Our target was a Rieske (2Fe-2S) protein from Haloarculaceae, a member of a family that carries an iron-sulfur cluster and is best known for electron transfer. Everything I describe here, the structures as much as the verdicts on binding, was computed; nothing was measured at the bench.

The target sequence: MSEHKPDAPQETSLHHVAPESEIPEGERRIIEIDGREIAVFNIDGTYHAVLNYCTHQSGPVCEGMVHGIMALDDENELTYTEDEYLSCPWHGWTFDIETGKHTGGTKHRLVKYETEVKDGDVYLVRGN

The starting design, an 81-residue helical minibinder: SENEFFIYVSSIPFNMPAEEAAKSLIQIFFKEQGISLEDILALLDRYEKGLEKIKDKHPIIYRLLKFQAQKIQEYLKKLNQ

Computed backbone of the complex, before any changes:
């Protein structure tokens, strides 16, 4: 009873988002889990889950535009990186969707979640 | 760094006034990182030349980014005069 197993959340739960067919490439689906809005983006066949909360001033970042940016490649040449950045519609803060990091060099970072495709459906992976 | 500059400039919202965008470049790269206004203008020139690579595949994005970069350059050149 003084069981050790106090309580670390021990289970992962899968929250169904949608069939893959309902989130085509370039689209997103916004869902609500426990009072939080989370968007799941399909970017080039990979799903990215992001909390709809801009760290700047709480804006709805996931309602913003997904776009590319210009960056140097390994040969020091400018190239366009496709559709991996998300810009909040309120003040235009831009974040790398893969890492969540703000492009302006601040320490701000979007909250991200893992996703899983199972039997043709997209799920959000939660740690409790 | 030069890569940080290119990432930042290309992520500026298209509807941001050019003066506001230019001031943010001055704050981040001139004031905080010590890159001179002359060097910022040179980076913008290199950036615009790099945009030519996307003109055919992304013509709308190309036009928006190019127009924005040119307006930022105009503002910064006035300050450098």
């Amino acid at each position: 009873m003084s069981e050790h197993k106090p309580d670390a959340p021990q289970e992962t739960s899968l929250h169904h988002v949608a069939p893959e067919s309902e989130i085509p490439e370039g689209e997103r689906r916004i869902i609500e889990i426990d009072g939080r809005e989370i968007a799941v983006f399909n970017i080039d066949g990979t799903y990215h889950a992001v909390l709809n909360y801009c760290t700047h001033q709480s804006g709805p970042v996931c309602e913003g535009m997904v776009h590319g940016i210009m960056a140097l490649d390994d040969e020091n040449e400018l190239t366009y990186t496709e559709d991996e950045y998300l810009s909040c519609p309120w003040h235009g803060w831009t974040f790398d969707i893969e890492t969540g990091k703000h492009t302006g060099g601040t320490k701000h970072r979007l909250v991200k979640y893992e996703t899983e495709v199972k039997d043709g459906d997209v799920y959000l992976v939660r740690g409790n | 760094s030069e890569n940080e500059f290119f990432i930042y400039v290309s992520s500026i919202p298209f509807n941001m006034p050019a003066e506001e965008a230019a001031k943010s470049l001055i704050q981040i790269f001139f004031k905080e990182q010590g890159i001179s206004l002359e060097d910022i203008l040179a980076l913008l020139d290199r950036y615009e030349k790099g945009l030519e690579k996307i003109k055919d595949k992304h013509p709308i994005i190309y036009r928006l980014l190019k127009f924005q970069a040119q307006k930022i350059q105009e503002y910064l050149k006035k300050l450098n005069q």

In the starting model, two parts of the binder did most of the work. On helix 1, Phe6 and Ile7 lay against a greasy stretch of the target, with Phe6 on Leu72 and Leu78, and Ile7 on Ile69, Ala71 and Thr103. Binder Asn3 hydrogen-bonded to the backbone of the target's Leu72, and Ser10 to that of Met70. Ser11 sat by Thr94 and Thr103, and Tyr8 by Gly104.

Helix 3 covered the other side. Its Tyr47, Leu51 and Ile54 leaned on the target's Met70, with Ile54 also reaching Tyr80. Lys53 and Lys57 formed salt bridges with the target's Glu77 and Glu82. Just beyond, binder His58 and Ile61 rested on Tyr80. Each candidate changed a few residues of the current lead, which at first was this design.

## Candidate 1

The Ile7→Thr / Ser10→Val / Lys53→Arg variant was a drop, predicted to bind the target far worse. The model could no longer place the binder with confidence, so there were no new contacts to read. Two changes fell on helix 1's central contacts, and the third on the lysine facing Glu77. Valine cannot keep serine's side-chain hydrogen bond to Met70, which may have contributed. The starting design remained the lead.

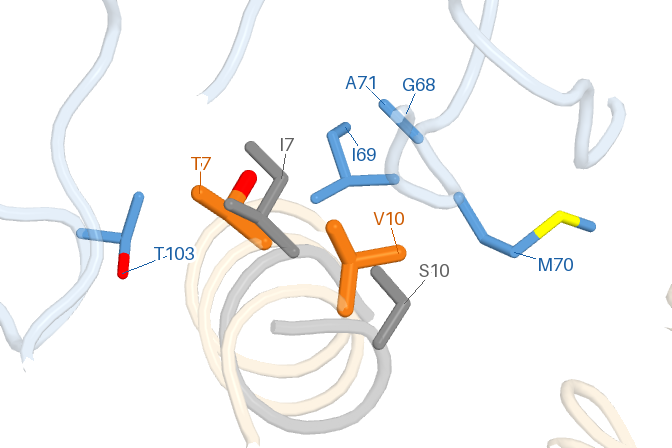
Ile7→Thr and Ser10→Val laid onto the starting pose, with old side chains in gray, new ones in orange and the target's Gly68, Ile69, Met70, Ala71 and Thr103 in blue. Only one of the repeated predictions is pictured each time, with dashes for its possible hydrogen bonds; only those that persist from model to model count as bonds in the text.

## Candidate 2

The sequence containing Ile7→Glu / Ser10→Leu / Arg46→Tyr / Gly50→Arg was predicted to bind the target much more loosely. Again, no trustworthy pose emerged. In the lead, binder Ile7 touched the target's Ile69 and Ala71, while Arg46 hydrogen-bonded to the backbone of Asn76 and Gly50 only grazed Met70 and Leu78. A charged glutamate is probably a poor match for Ile7's nonpolar surroundings, though four changes came together. The lead stood.

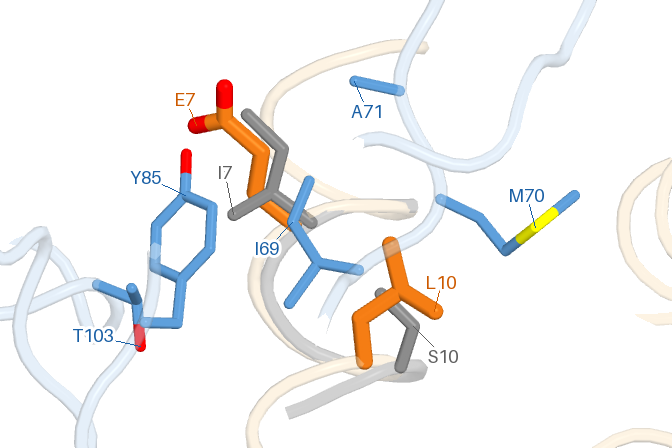
Ile7→Glu and Ser10→Leu laid onto the earlier pose, near the target's Ile69, Met70, Ala71, Tyr85 and Thr103.

## Candidate 3

The predicted effect of Glu2→Met / Phe6→Tyr / Tyr8→Ser / Arg46→Gln on binding was negative. Tyr6 kept Phe6's contacts with the target's Leu72 and Leu78, but Ser8 lost Tyr8's contact with Gly104, perhaps because serine is so much smaller. Gln46 gave up the hydrogen bond to Asn76, and Met2 found no steady partner. Elsewhere, Lys57 and His58 both let go of Glu82. The lead was unchanged.

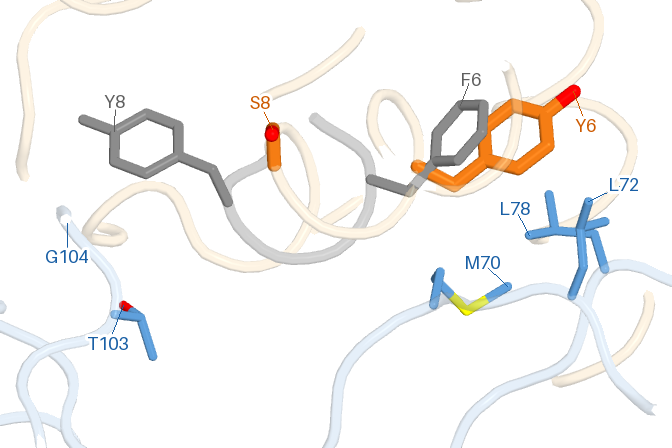
Phe6→Tyr and Tyr8→Ser, with the target's Met70, Leu72, Leu78, Thr103 and Gly104.

## Candidate 4

The affinity conferred by Asn3→Tyr / Ser10→Trp was predicted to trail that of the current lead by a wide margin. Both residues had used their side chains to hydrogen-bond to the target's backbone, Asn3 at Leu72 and Ser10 at Met70. With two aromatics in their place, the model settled on no reliable arrangement. My inference is that tryptophan was too bulky for the spot serine had filled, but the pair was never separated. The lead held.

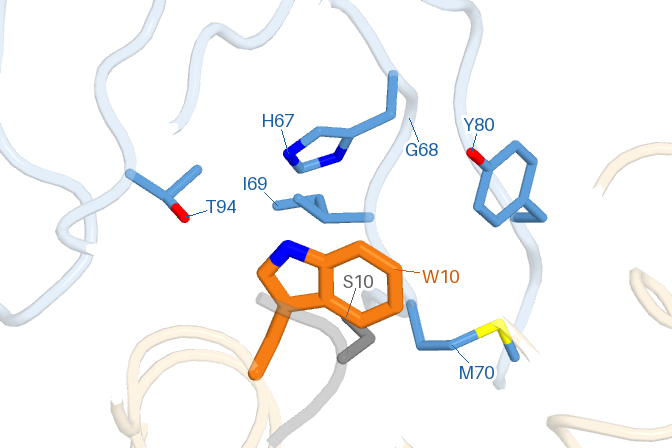
Ser10→Trp, with the target's His67, Gly68, Ile69, Met70, Tyr80 and Thr94.

## Candidate 5

Phe6→Leu / Tyr8→Gly / Ser11→Val — predicted call: worse. Leu6 still covered the target's Leu72 and Leu78. Gly8, with no side chain, lost the contact with Gly104. Val11 touched His67, Ile69 and Thr94, but the hydrogen bonds Ser11 had made to Thr94 and Thr103 were gone, as valine's side chain cannot form them with Thr103. Ile7's backbone bond to Met70 and Lys57's salt bridge with Glu82 also disappeared. The lead stayed put.

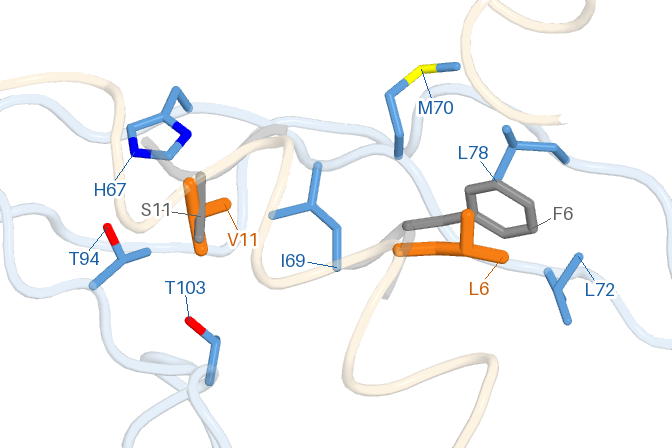
Phe6→Leu and Ser11→Val, with the target's His67, Ile69, Met70, Leu72, Leu78, Thr94 and Thr103.

## Candidate 6

The Glu2→Leu / Arg46→Gln variant was predicted to bring no gain and no loss. Leu2 settled against the target's Leu72, which Glu2 had only brushed, a sensible pairing of two nonpolar side chains. Binder Leu65 also picked up Met70. Against that, Gln46 lost Arg46's hydrogen bond to Asn76, and Glu82 lost its links to both Lys57 and His58. These gains and losses may have offset each other. The lead was kept.

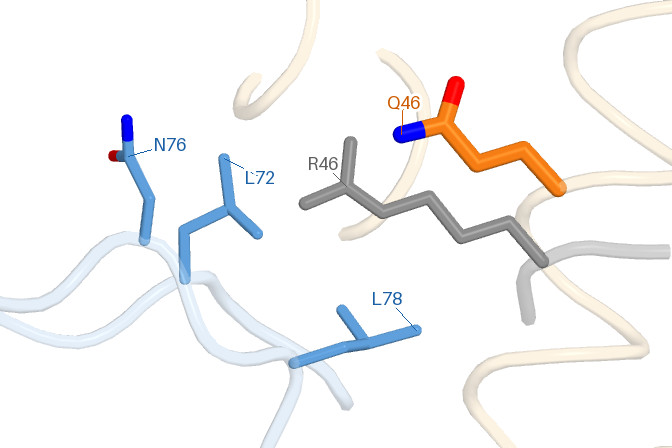
Arg46→Gln, with the target's Leu72, Asn76 and Leu78.

## Candidate 7

The sequence containing Ile7→Ala / Ser24→Ala / Leu65→Arg / Ala69→Val was predicted to bind the target more loosely. Only position 7 touched the target steadily, before or after. Ala7 still met Ile69 and Thr103, but lost Ala71 and the backbone bond to Met70. The smaller side chain probably filled the site less well, although the three other changes cannot be ruled out. Tyr8 also came away from Gly104. The lead remained.

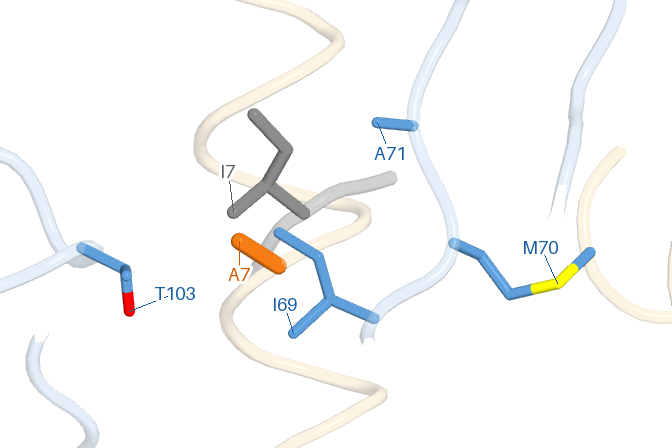
Ile7→Ala, with the target's Ile69, Met70, Ala71 and Thr103.

## Candidate 8

The predicted effect of Ser11→His / His58→Tyr on binding was neutral. His11 swapped serine's hydrogen bonds for contacts with the target's Ile69, Tyr85 and Thr103. Tyr58 stayed on Tyr80, aromatic against aromatic, but lost the bond to Glu82. Phe14 and Ile61 newly reached the target's His67, while Ile7's backbone bond and Tyr8's contact with Gly104 went missing. It looks like a trade with no clear winner, and the lead did not move.

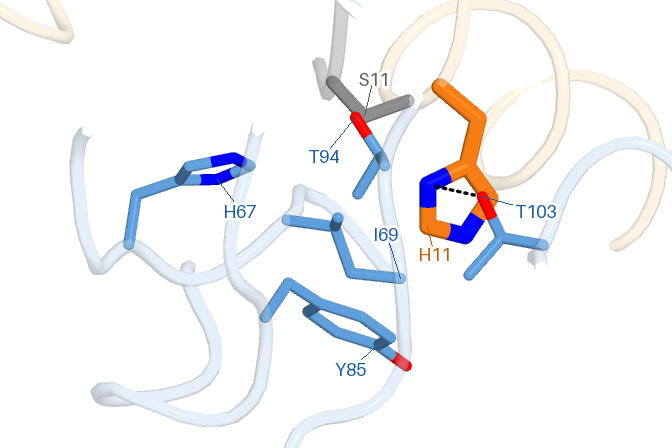
Ser11→His, with the target's His67, Ile69, Tyr85, Thr94 and Thr103.

## Candidate 9

The affinity conferred by Ser10→Leu / Gly50→Leu was predicted to trail that of the current lead by a large distance. The binder's placement became uncertain once more. Ser10 had bonded to the backbone of the target's Met70, something leucine's side chain cannot do. Gly50 had only skimmed Met70 and Leu78, so I would suspect position 10 first, without proof. The lead was retained.

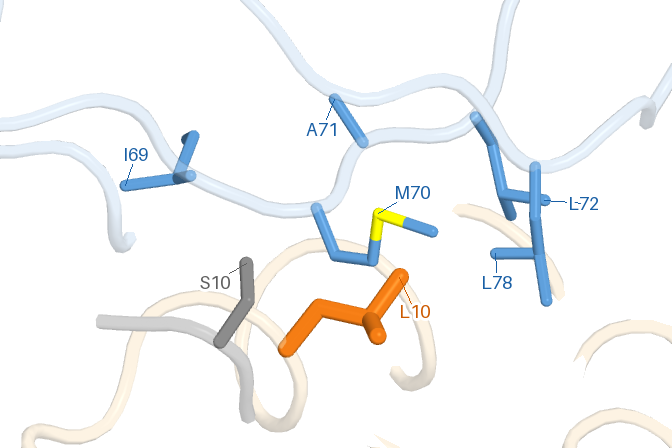
Ser10→Leu, with the target's Ile69, Met70, Ala71, Leu72 and Leu78.

## Candidate 10

Tyr8→Arg / Ile54→Ser / Leu65→Arg — predicted call: better. Arg8 kept Tyr8's contact with the target's Gly104 and added a hydrogen bond to its backbone, a plausible source of the gain, since arginine is long and polar. Ser54 held Tyr80 but released Met70, and Arg65 just reached His67. His58 gained a hydrogen bond to Asp83, while Lys53 lost its salt bridge with Glu77. The three changes were not tested apart. This candidate became the current lead.

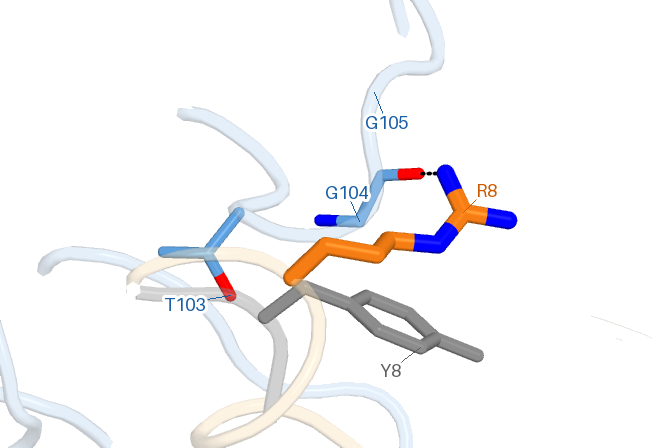
Tyr8→Arg, with the target's Thr103, Gly104 and Gly105.

## Candidate 11

The Asn3→Lys / Leu51→Phe variant was a drop, predicted to bind the target worse. Lys3 merely brushed the target's Leu72, where Asn3 had made a hydrogen bond. Phe51 kept Met70 and added Tyr80, so on contacts alone it looked like an improvement. His58 lost its bond to Asp83. The lost polar bonds may have outweighed the aromatic gain. The lead from the previous round stayed.

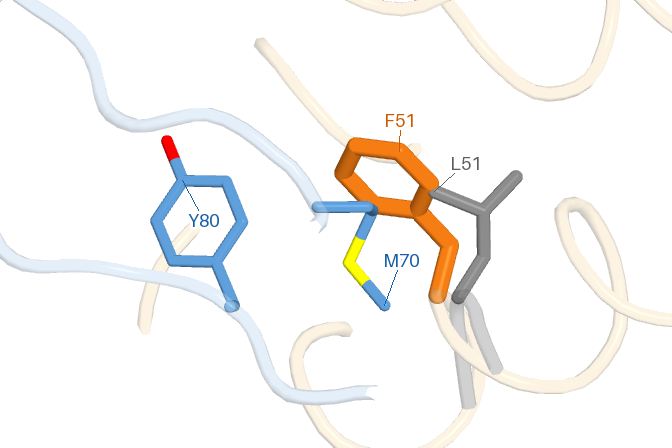
Leu51→Phe, with the target's Met70 and Tyr80.

## Candidate 12

The sequence containing Pro13→Ser / Leu51→Ser / Lys53→Tyr was predicted to bind the target more loosely. Ser13 gained a hydrogen bond to the backbone of the target's His91, and Asn15 and Arg65 found new ones too. On helix 3, though, Ser51 barely met Met70, and Tyr53 lost Lys53's bond to Leu78's backbone. Small, polar serine is likely a weak partner for Met70, but the contacts alone do not settle the balance. The lead was unaltered.

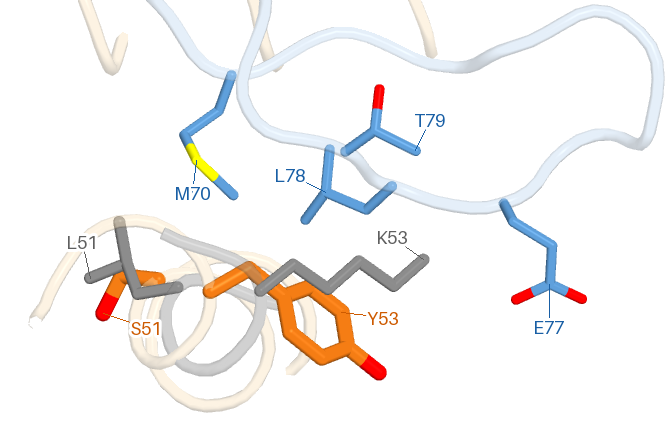
Leu51→Ser and Lys53→Tyr, with the target's Met70, Glu77, Leu78 and Thr79.

## Candidate 13

The predicted effect of Ser10→Asp / Ser11→Met / Leu51→Phe / His58→Phe on binding was strongly negative. The model could not commit to a pose. The old residues had included Ser10 and Ser11, bonded to the target's Met70 and Thr103, and His58, bonded to Asp83. Asp10 put a negative charge beside Ile69 and Met70, which may have hurt, but four changes blur the picture. The lead carried on.

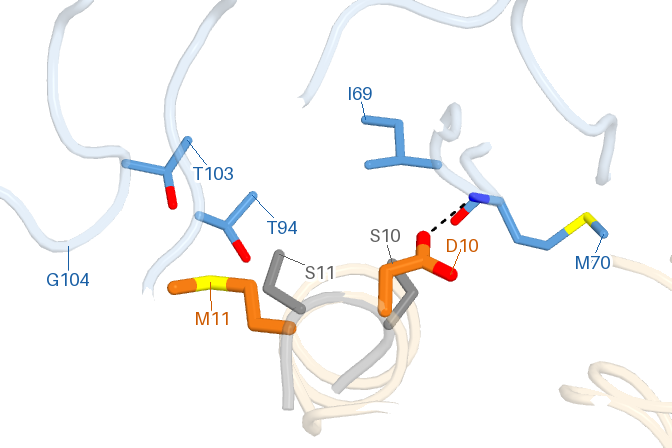
Ser10→Asp and Ser11→Met, with the target's Ile69, Met70, Thr94, Thr103 and Gly104.

## Candidate 14

The affinity conferred by Asn3→Met / His58→Asn was predicted to roughly equal that of the current lead. Met3 lost Asn3's hydrogen bond and only grazed the target's Leu72. Asn58 exchanged the bond to Asp83 for one to Tyr80, so a polar link survived there. Lys57 shifted onto Tyr80 and dropped its salt bridge with Glu82. Those swaps may have balanced out. The lead was not replaced.

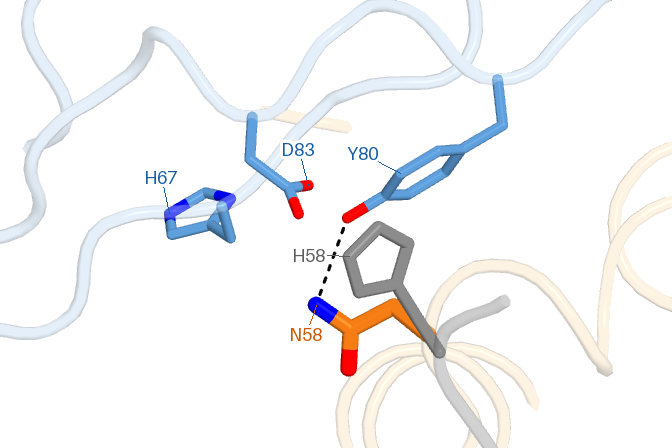
His58→Asn, with the target's His67, Tyr80 and Asp83.

## Candidate 15

Arg8→Tyr / His58→Gln — predicted call: no difference. Tyr8, the starting residue, returned to the target's Gly104 without arginine's hydrogen bond. Gln58 reproduced everything His58 did, touching Tyr80 and bonding to Asp83, as another polar side chain might. So Arg8's extra bond was not clearly worth much by itself. The lead kept its place.

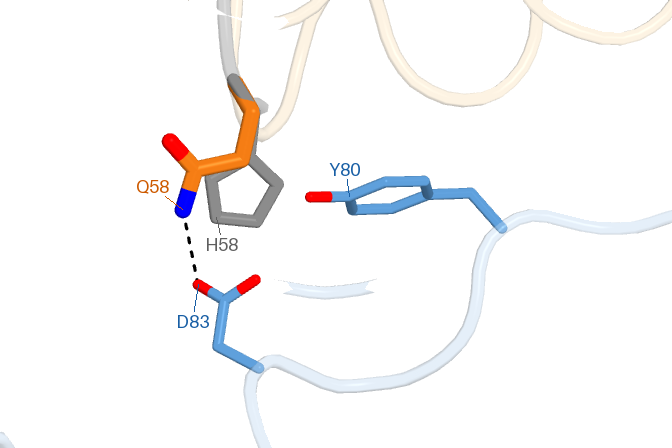
His58→Gln, with the target's Tyr80 and Asp83.

## Candidate 16

The Phe6→Trp / Asn15→Thr / Lys57→Arg variant was a keeper, predicted to bind the target better. Arg57 traded Lys57's salt bridge with Glu82 for one with Asp83, and added a hydrogen bond to the backbone of Thr81 and contact with Tyr80. Arginine's positive charge suits this acidic patch. Trp6 held the target's Leu72 and Leu78 as Phe6 had, and Thr15 stayed marginal. Credit belongs to the set, which became the current lead.

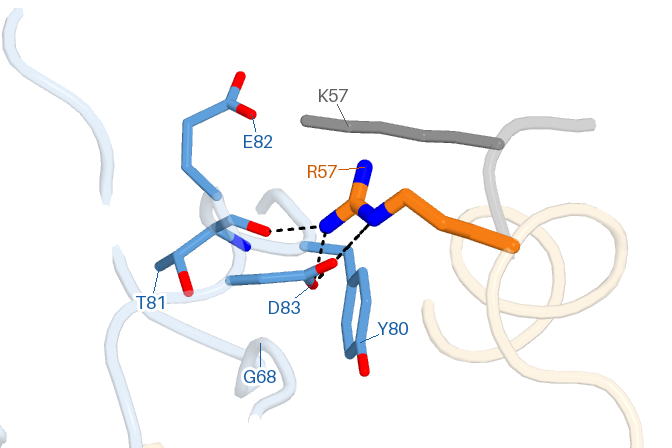
Lys57→Arg, with the target's Gly68, Tyr80, Thr81, Glu82 and Asp83.

## Candidate 17

The sequence containing Phe14→Trp / Ile28→Thr / Tyr47→Phe / Asp56→Asn was predicted to bind the target more tightly. Phe14 had hardly met the target; Trp14 lay on Ser87, Pro89, His91 and Gly92, with a backbone-to-backbone hydrogen bond to His91. Tryptophan's larger surface probably helped. Phe47 kept Tyr47's contact with Met70, and positions 28 and 56 stayed clear of the target. The changes were not separated, but together they made the new lead.

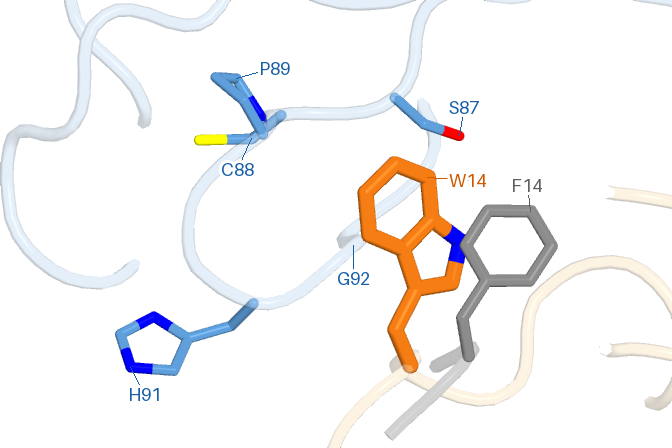
Phe14→Trp, with the target's Ser87, Cys88, Pro89, His91 and Gly92.

## Candidate 18

The predicted effect of Ile40→Met / Leu51→Met on binding was positive. Met51 kept Leu51's contact with the target's Met70 and extended to Tyr80. Position 40 touched nothing on the target before or after, so the long, nonpolar Met51 is the likelier contributor, though not a proven one. This candidate took over as the lead.

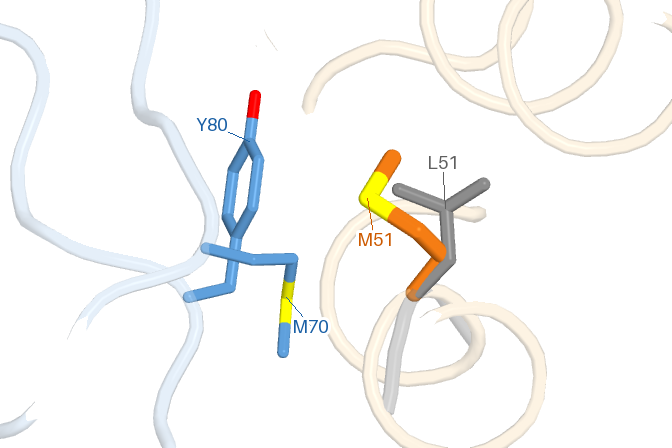
Leu51→Met, with the target's Met70 and Tyr80.

## Where it ended

That last candidate was the best of the run, predicted to bind far better than the starting design.

The final sequence: SENEFWIRVSSIPWTMPAEEAAKSLIQTFFKEQGISLEDMLALLDRFEKGMEKSKNRHPIIYRLRKFQAQKIQEYLKKLNQ

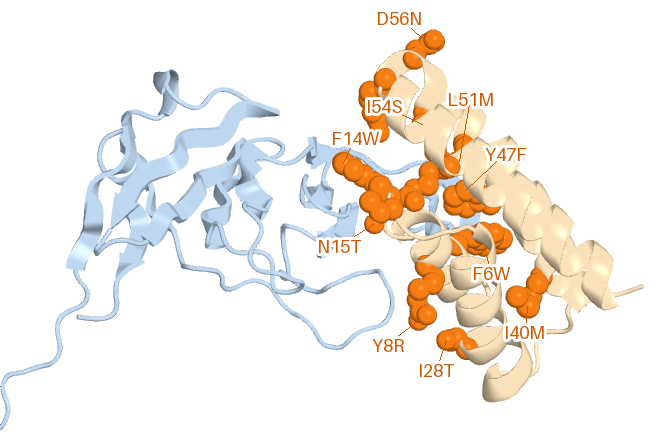
The whole final complex, with the target in pale blue, the binder in pale orange and the side chains that differ from the start as orange spheres.

## What this target wants from a binder

The predictions favor a nonpolar face on helix 1 against the target's Ile69 to Leu72 and Leu78. Position 7 wants isoleucine: threonine, glutamate and alanine all appeared in weaker candidates, always with company. Position 6 wants a large nonpolar side chain, and tryptophan sits in the final design. Position 10 is the one to leave alone. Valine, leucine, tryptophan and aspartate there each coincided with a lost pose, so a small, uncharged, polar serine looks safest, even though no change was tested alone.

On helix 3, position 51 favors a long, nonpolar side chain for Met70 and Tyr80. Methionine did well there; serine and phenylalanine came in weaker sets. Position 57 suits a positive charge facing Glu82 and Asp83, with arginine in the best design. Position 58 is more forgiving: tyrosine, asparagine and glutamine all came out about even with the lead of the time.

In the loop, a broad aromatic at position 14 appears to suit the stretch from Ser87 to Gly92. Position 8 should keep a side chain that reaches Gly104, since serine and glycine lost that contact in weaker candidates, while arginine and tyrosine held it. Finally, a longer contact list is no guarantee: candidate 12 gained hydrogen bonds and was still predicted to be worse.